Student: The target is TPD1 protein homolog 1-like, from Myrtoideae: MAVFSHRRLVLHGSSSECTNRDISISQSRDSSSSGIPQFIVQIVNTCAAPRCSPSGIHLHCGWFASARVVNPRRFKRLSYDDCLVNGGEALNPSQIVRFTYSNSFMYPLVFKYAKFC

The starting antibody Fv, numbered sequentially along each chain, is: VH: DVQLQESGPSLVKPSQTLSLTCSVTGDSISSNDWSWIRKFPGNRLEYMGYVSSSGSAKYNPSLKSRISITRDTSKNQYYLDLNSVTTEDTATYYCANIILDYWGQGTLVTVSA VL: DIVLTQSPATLSVTPGNSVSLSCRASQSVSIYLHWYQQKSHESPRLLIKYASTRASGIPSRFRGRGRGTRFRLSINSVETEDFGMYFCQQLFKMPYTFGGGTKLEIK

Structure prediction before any mutation:
């Protein structure tokens, strides 16, 4: 890889790069539900650099399963401990991935990997 | 750039339905979620609800069965219908995207006999 | 509903001085707290999203911080264009409620 003396300064001259820390995942119990517990999940991109939106976002999700169908364009399990967010599409800062799932317990959903720029 | 513009009547009689249109340019309405918000006299803001990119809607429970938010993807518009209005529904109505970084200019709707 | 309490209701400041506005949530909203400015006869303007991320085009004198139930918006060296209403809003749980606002006015 050819490296010019000022290339890193230009490429790293701002705090605008998106990293895995900019993928925020939150869950809460839907207190309005009856019967099987329901959980509301929100996944957002908090990056200040809108020109670089992460895509191919995968989460650790164990054997994720839901008694109610979760829209697979929003979230689906591909294999053990591998769940795809947003159908692999870029998650720009103006979007929220939101879905509700039903199970007896809350899955720990944790960032696994994504393509950043 | 995304631009939103509210349109509809400025005066509605009590018990009627308030109907507003939001016209969106610079983005496809099917690629995001779209909100309605209102501001009452006295600077109180209320989130009314949204219509999702899939066409389903979620509403503020305080508006219960009075509210409907729909869309027409071919016109790139989404709509607010609020039934059985009273003078307490007098407010400035705004359309906006889901994270509220793009807002329409707002339209004042007065509910009066 | 998650209640957002903003304080103070009115904040008088001389231009050039710094201020801090408070927003407290009745239950945790994680980082899902946005700040808006609304000047007279204008639509609200997003300043800070997700507690601390400045929106596009917002000057660096605006800084947000907080997590959970307690949030602050700081304005360093207030300029005359900054006077107006400031609202917080949570985007954690529907309905996505707003605070009652803080009026920032010239002293």

Tutor: Every structure and binding outcome here is computed rather than measured.

Student: The first mutant changes LC tyrosine 32 to asparagine, tyrosine 50 to leucine and phenylalanine 92 to asparagine. Tyr32 hydrogen-bonds to target Ser26 and Gln42, Tyr50 lies against target Val44 and Thr46, and Phe92 against target Ser28. How does it compare with the start?

Tutor: It probably underperforms by far, and no reliable complex emerges. Losing three rings at once may remove too much contact surface.

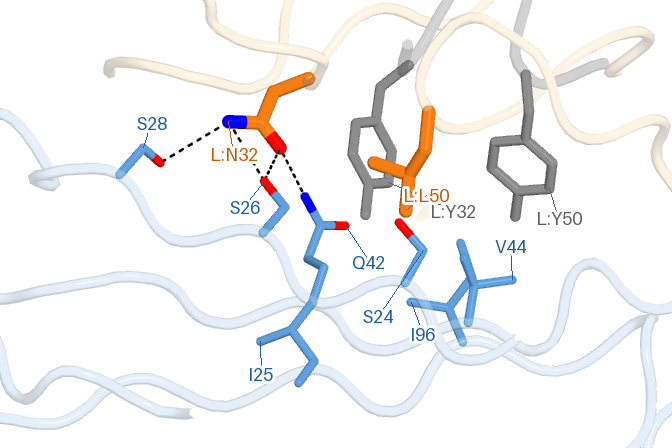
LC tyrosine 32 to asparagine and tyrosine 50 to leucine near target Ser26, Gln42 and Val44, with old side chains gray, new ones orange and target residues blue. These views use one predicted model apiece and draw its polar contacts as dashes; only those that persist from model to model count as bonds in the text.

Student: What follows from HC aspartate 101 to proline with LC tyrosine 50 to aspartate? Asp101 hydrogen-bonds to target Ser94, and Tyr50 covers target Val44 and Thr46.

Tutor: Probably much weaker engagement, with no dependable pose. Proline cannot make that side-chain bond, and a charge likely suits Val44 poorly.

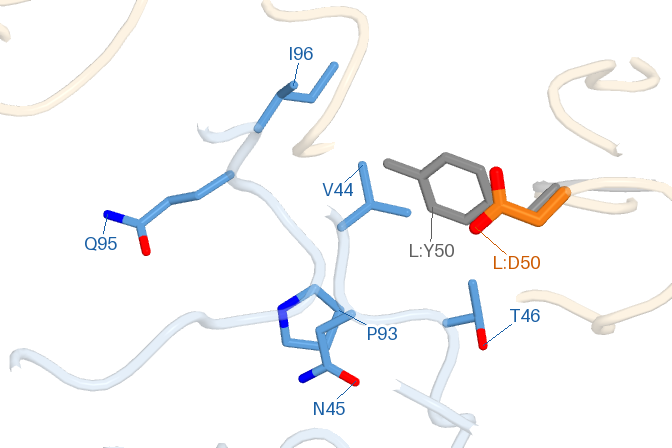
LC tyrosine 50 to aspartate, laid onto the earlier pose, near target Val44 and Thr46.

Student: Take HC tyrosine 50 to isoleucine, with LC leucine 91 to isoleucine and tyrosine 96 to phenylalanine. Both tyrosines hydrogen-bond to target Arg98, and Leu91's backbone to target Gln42. Does that raise predicted binding?

Tutor: It doesn't; predicted binding falls sharply and the placement is uncertain. Stripping both hydroxyls from Arg98 together may contribute.

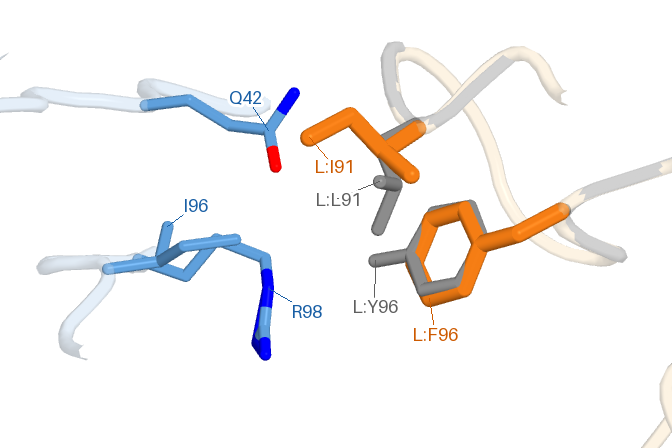
LC leucine 91 to isoleucine and tyrosine 96 to phenylalanine, laid onto the earlier pose, near target Gln42 and Arg98.

Student: How would you classify HC serine 52 to histidine with LC tyrosine 32 to serine? Ser52 grazes target Arg74, while Tyr32 rests on target Ser26, Gln42 and Val44.

Tutor: Predicted binding is greatly decreased, with no convincing pose. Serine keeps a hydroxyl but probably cannot replace the ring's reach and surface.

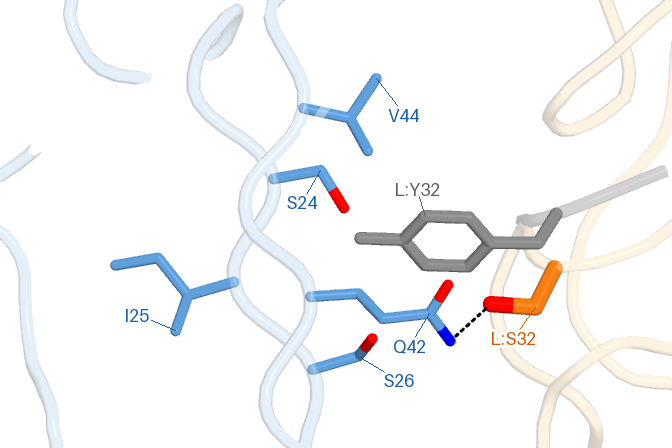
LC tyrosine 32 to serine near target Ser26, Gln42 and Val44.

Student: Is it predicted to bind better with HC isoleucine 98 to leucine, plus LC tyrosine 32 to phenylalanine and threonine 53 to asparagine? Ile98 touches target Ile96, Tyr32 bonds to target Ser26 and Gln42, and Thr53 to target Thr46's backbone.

Tutor: Yes, predicted binding improves, and this mutant becomes the running best. The pose shifts: Leu98 meets target Arg98, Phe32 spreads over target Ser24, Ile25, Ser26 and Val44, and Asn53 keeps the backbone bond. HC Lys58 gains a salt bridge to target Asp30. Credit can't be divided, but the hydroxyl at LC 32 looks dispensable.

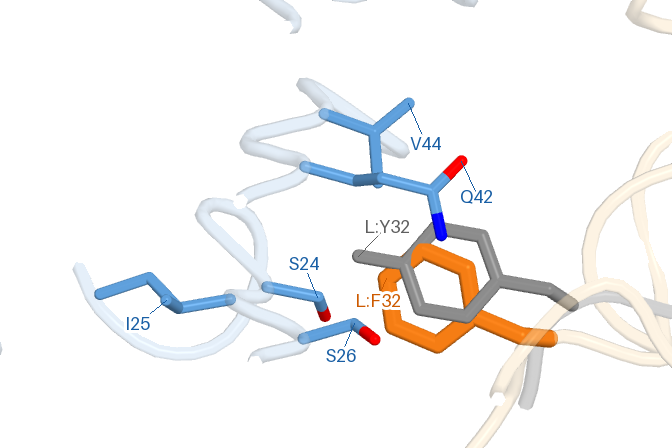
LC tyrosine 32 to phenylalanine near target Ser24, Ile25, Ser26 and Val44.

Student: Evaluate HC lysine 58 to leucine, with LC phenylalanine 92 to tryptophan and lysine 93 to leucine. Lys58 bonds to target Asp30 and Gln38, Phe92 contacts target Ser26, and Lys93 target Ser28.

Tutor: It probably falls far below the running best. Trp92 and Leu93 retain those contacts, while Leu58 trades its polar bonds for target Ile40. That trade may cost something here, though the bulkier tryptophan could too.

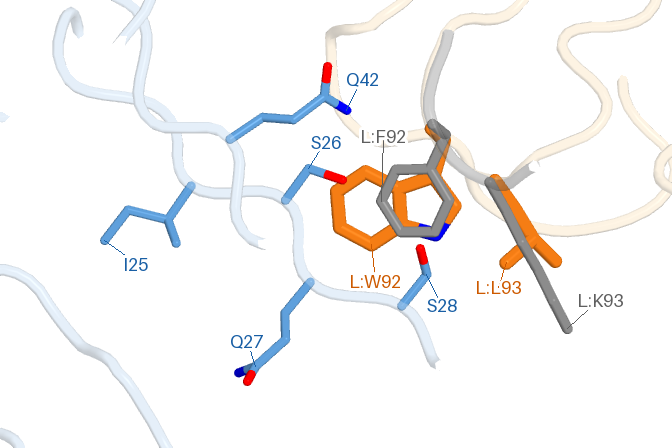
LC phenylalanine 92 to tryptophan and lysine 93 to leucine near target Ser26 and Ser28.

Student: What do you expect from HC tyrosine 50 to glutamine, with LC phenylalanine 32 to threonine and tyrosine 50 to methionine? HC Tyr50 bonds to target Arg98, and both LC rings flank target Val44.

Tutor: Probably far weaker engagement; no trustworthy arrangement appears. Smaller or more flexible side chains likely cover this surface less well than flat rings.

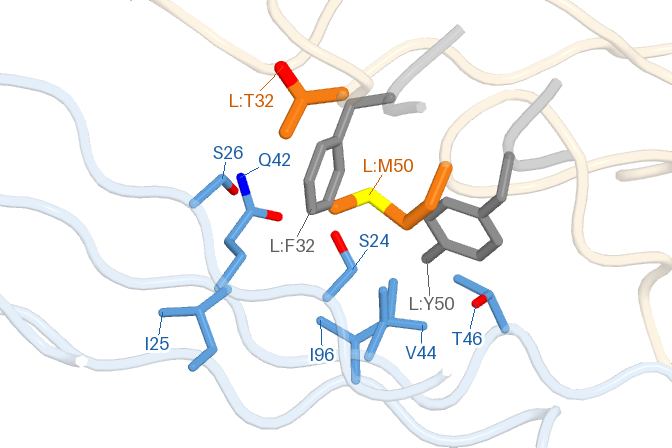
LC phenylalanine 32 to threonine and tyrosine 50 to methionine near target Ser26, Val44 and Thr46.

Student: Does HC serine 53 to glutamine, with LC tyrosine 50 to leucine and methionine 94 to threonine, raise predicted binding? Ser53 bonds to target Arg74, Tyr50 spans target Val44, Thr46 and Ser94, and Met94 brushes target Ser28.

Tutor: It doesn't; modelled binding drops steeply. Gln53 keeps its bond and Thr94 stays peripheral, but Leu50 reaches only target Val44 and Ile96. The pose moves, and LC Phe32 loses target Ser24 and Ile25. The missing ring is a plausible cause.

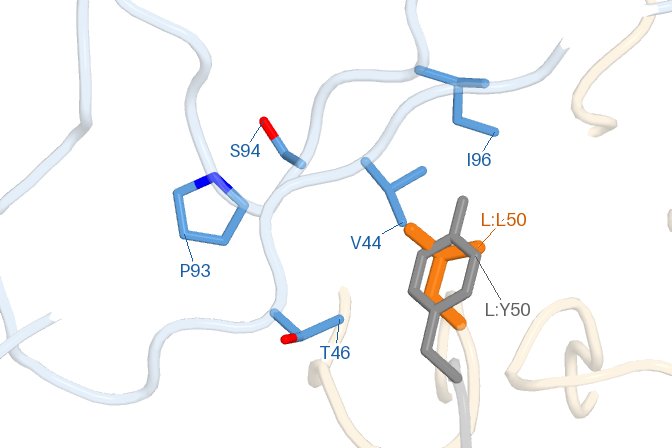
LC tyrosine 50 to leucine near target Val44, Thr46, Ser94 and Ile96.

Student: Classify HC tyrosine 50 to tryptophan with LC lysine 49 to valine. Tyr50 bonds to target Arg98, and Lys49, in the framework, leans on target Ser94.

Tutor: Decreased, in the prediction. In a shifted pose, Trp50 lies against Arg98 without the bond, and Val49 meets target Leu9. Either change could be responsible.

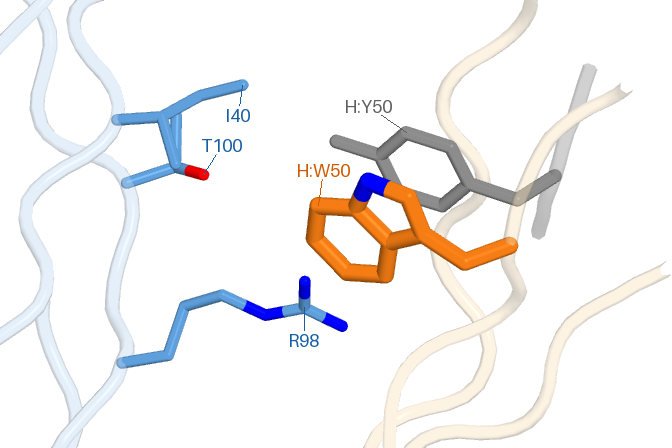
HC tyrosine 50 to tryptophan near target Ile40 and Arg98.

Student: Is modelled binding better with HC lysine 58 to threonine and LC lysine 93 to leucine? Lys58 pairs with target Asp30, and Lys93 touches target Ser28.

Tutor: No, it is predicted to be worse. Both new residues only skim the target, so the salt bridge may be lost with too little packing in return.

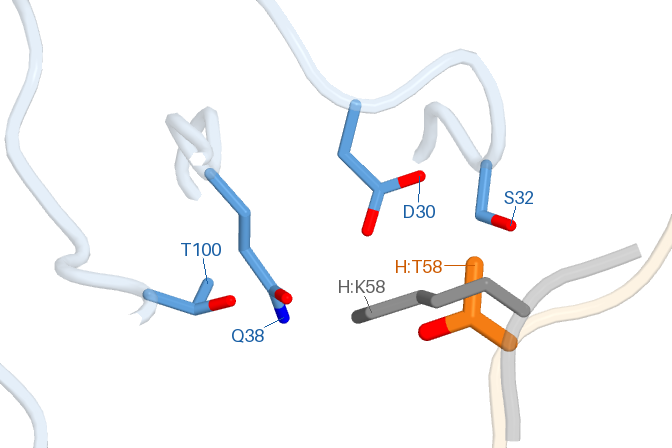
HC lysine 58 to threonine near target Asp30, Ser32 and Gln38.

Student: How does LC methionine 94 to leucine compare? Met94 has only glancing contact with target Ser28.

Tutor: It probably outperforms the running best, and is carried forward. Leu94 just reaches target Asp30, and HC Lys64 gains contact with target Ser32. These contacts explain little; perhaps the less flexible leucine steadies its loop.

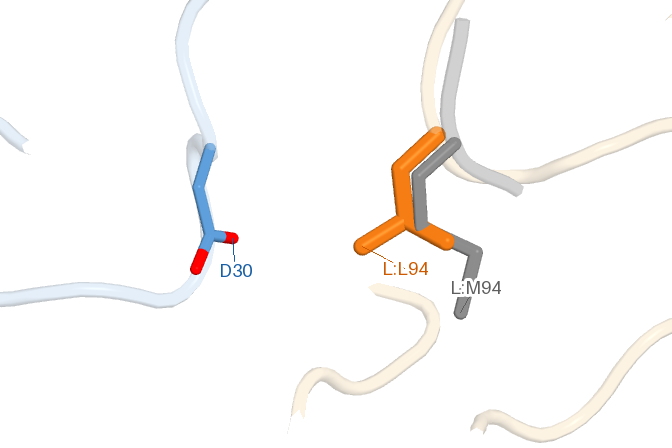
LC methionine 94 to leucine near target Asp30.

Student: Predict the consequence of HC tyrosine 50 to tryptophan with lysine 58 to valine. Tyr50 bonds to target Arg98; Lys58 bonds to target Asp30 and Gln38 but sits near positively charged target Arg68.

Tutor: Probably stronger engagement, making this the running best. Both new residues settle on target Ile40, and Val58 also touches Asp30. HC Tyr59 and LC Leu94 gain backbone bonds to target Ser32 and Ser28. Joint hydrophobic packing and relief of charge repulsion may outweigh the lost bonds. Tryptophan appeared in a losing mutant earlier, so context seems to matter.

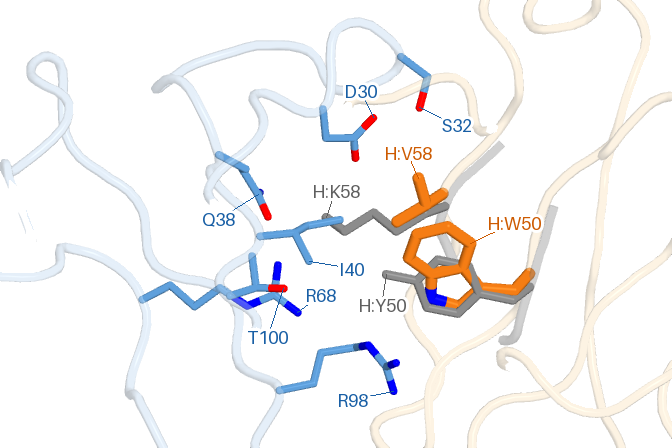
HC lysine 58 to valine and tyrosine 50 to tryptophan near target Asp30, Ile40, Arg68 and Arg98.

Student: Does HC isoleucine 29 to valine, with LC lysine 93 to glutamine and tyrosine 96 to tryptophan, raise computed binding? Ile29 has no lasting target contact, Lys93 grazes target Ser28, and Tyr96 target Ile40 and Gln42.

Tutor: It doesn't; predicted binding is about flat, so the running best stays. The replacements remain marginal or out of contact, which probably explains the tolerance.

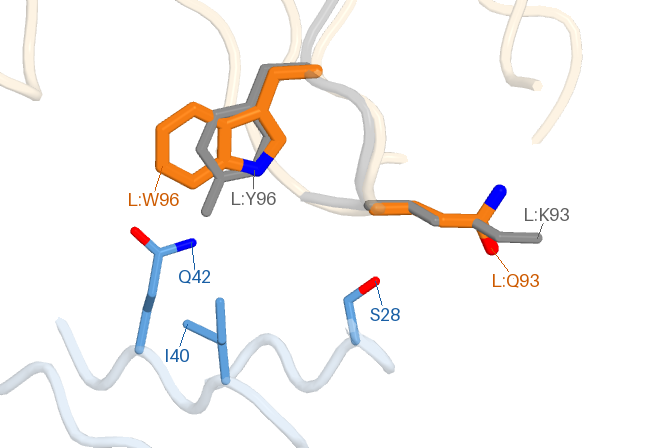
LC tyrosine 96 to tryptophan and lysine 93 to glutamine near target Ser28, Ile40 and Gln42.

Student: How do you classify LC tyrosine 50 to valine? The ring now covers target Val44, Thr46, Ser94 and Ile96.

Tutor: Greatly decreased, as modelled. Valine keeps only Val44 and Ile96, and LC Asn53 loses its bond to target Ser94. This lone change suggests that hydrophobicity is insufficient without tyrosine's reach.

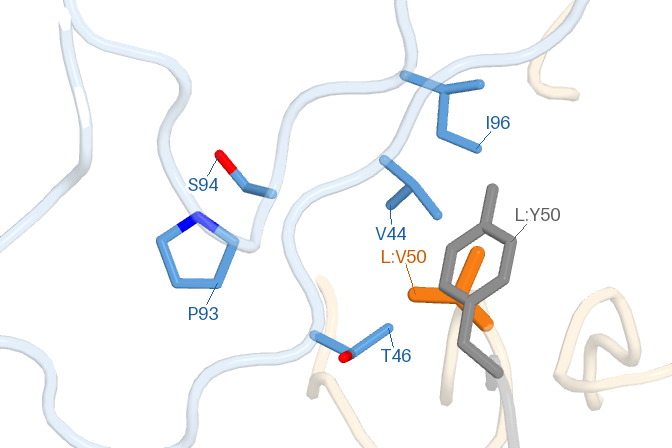
LC tyrosine 50 to valine near target Val44, Thr46, Ser94 and Ile96.

Student: Is binding expected to be better with HC tryptophan 50 to leucine, plus LC lysine 49 to asparagine and leucine 91 to serine? Trp50 covers target Ile40, Lys49 brushes target Ser94, and Leu91's backbone bonds to target Gln42.

Tutor: No, computed binding is worse. Asn49 and Ser91 preserve those contacts, but Leu50 hardly reaches Ile40. Thinner packing there is one possible reason.

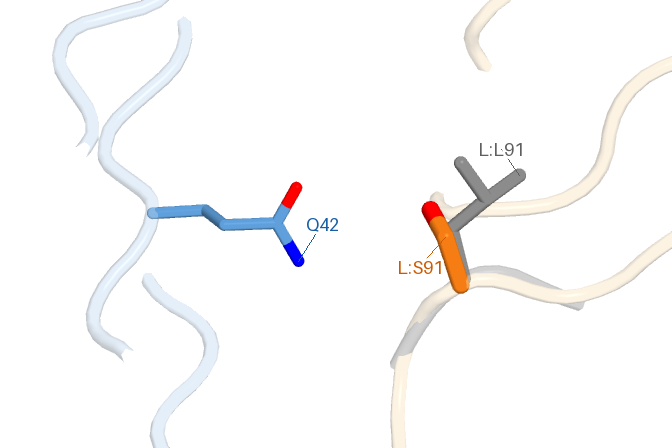
LC leucine 91 to serine near target Gln42.

Student: Evaluate LC lysine 49 to tyrosine alone. The lysine makes only light contact with target Ser94.

Tutor: It probably underperforms the running best. Tyr49 skims target Pro93, while LC Tyr50 and Asn53 both lose target Ser94. Lysine may help position its neighbours, which would fit the valine and asparagine mutants too.

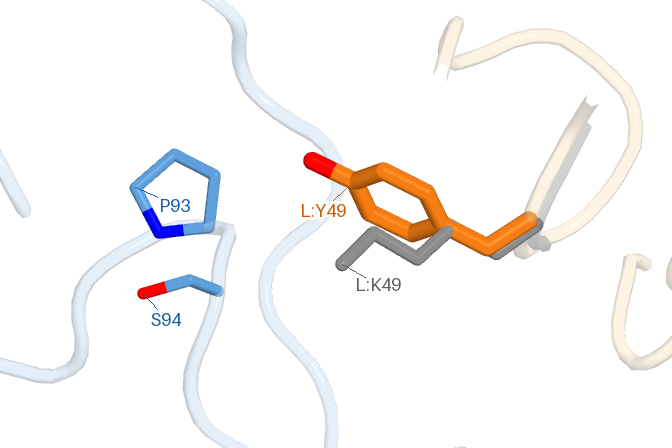
LC lysine 49 to tyrosine near target Pro93 and Ser94.

Student: What follows from HC isoleucine 99 to leucine, with LC phenylalanine 32 to glutamine and asparagine 53 to glutamine? Ile99 grazes target Arg98, Phe32 covers target Ser24 to Ser26, Gln42 and Val44, and Asn53 bonds to target Ser94.

Tutor: Probably much weaker engagement, without a reliable pose. Every mutant lacking a ring at LC 32 behaves this way, though each carries other changes.

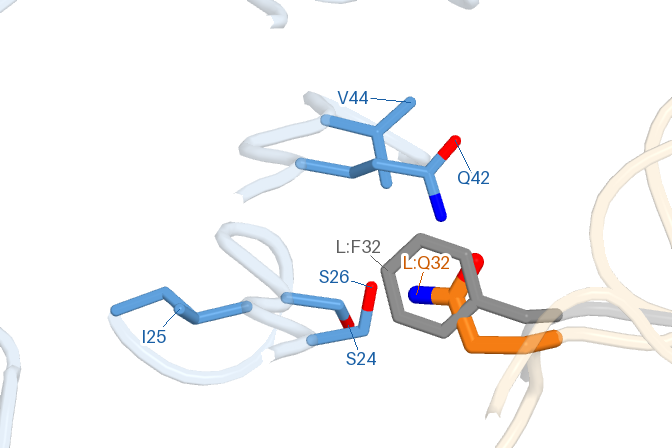
LC phenylalanine 32 to glutamine, laid onto the earlier pose, near target Ser24, Ser26, Gln42 and Val44.

Student: Which design is best overall?

Tutor: The one carrying HC Trp50, Val58 and Leu98 with LC Phe32, Asn53 and Leu94. It is predicted to bind far better than the start, with a confidently modelled interface: VH: DVQLQESGPSLVKPSQTLSLTCSVTGDSISSNDWSWIRKFPGNRLEYMGWVSSSGSAVYNPSLKSRISITRDTSKNQYYLDLNSVTTEDTATYYCANLILDYWGQGTLVTVSA VL: DIVLTQSPATLSVTPGNSVSLSCRASQSVSIFLHWYQQKSHESPRLLIKYASNRASGIPSRFRGRGRGTRFRLSINSVETEDFGMYFCQQLFKLPYTFGGGTKLEIK

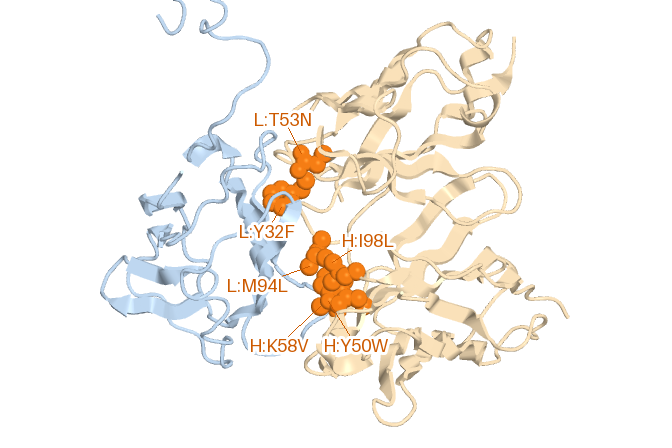
The final complex, with the target pale blue, the binder pale orange and side chains that differ from the start as orange spheres.

Student: So what does this target want from a binder?

Tutor: The predictions favor broad rings over its strands: phenylalanine at LC 32 across target Ser24 to Ser26, Gln42 and Val44, and tyrosine at LC 50 across target Val44, Thr46, Ser94 and Ile96. They favor HC Trp50 and Val58 together on target Ile40, and LC Leu94 beside target Ser28 and Asp30. Polar support comes from HC Asp33 pairing with target Arg98, LC Asn53 bonding to target Ser94, and LC Leu91's backbone bonding to target Gln42. LC 93 and 96 appear to allow some latitude in this design.

The predictions argue against small, polar or aliphatic replacements for the rings at LC 32 and 50, and against replacing LC Lys49, however modest its own contact looks.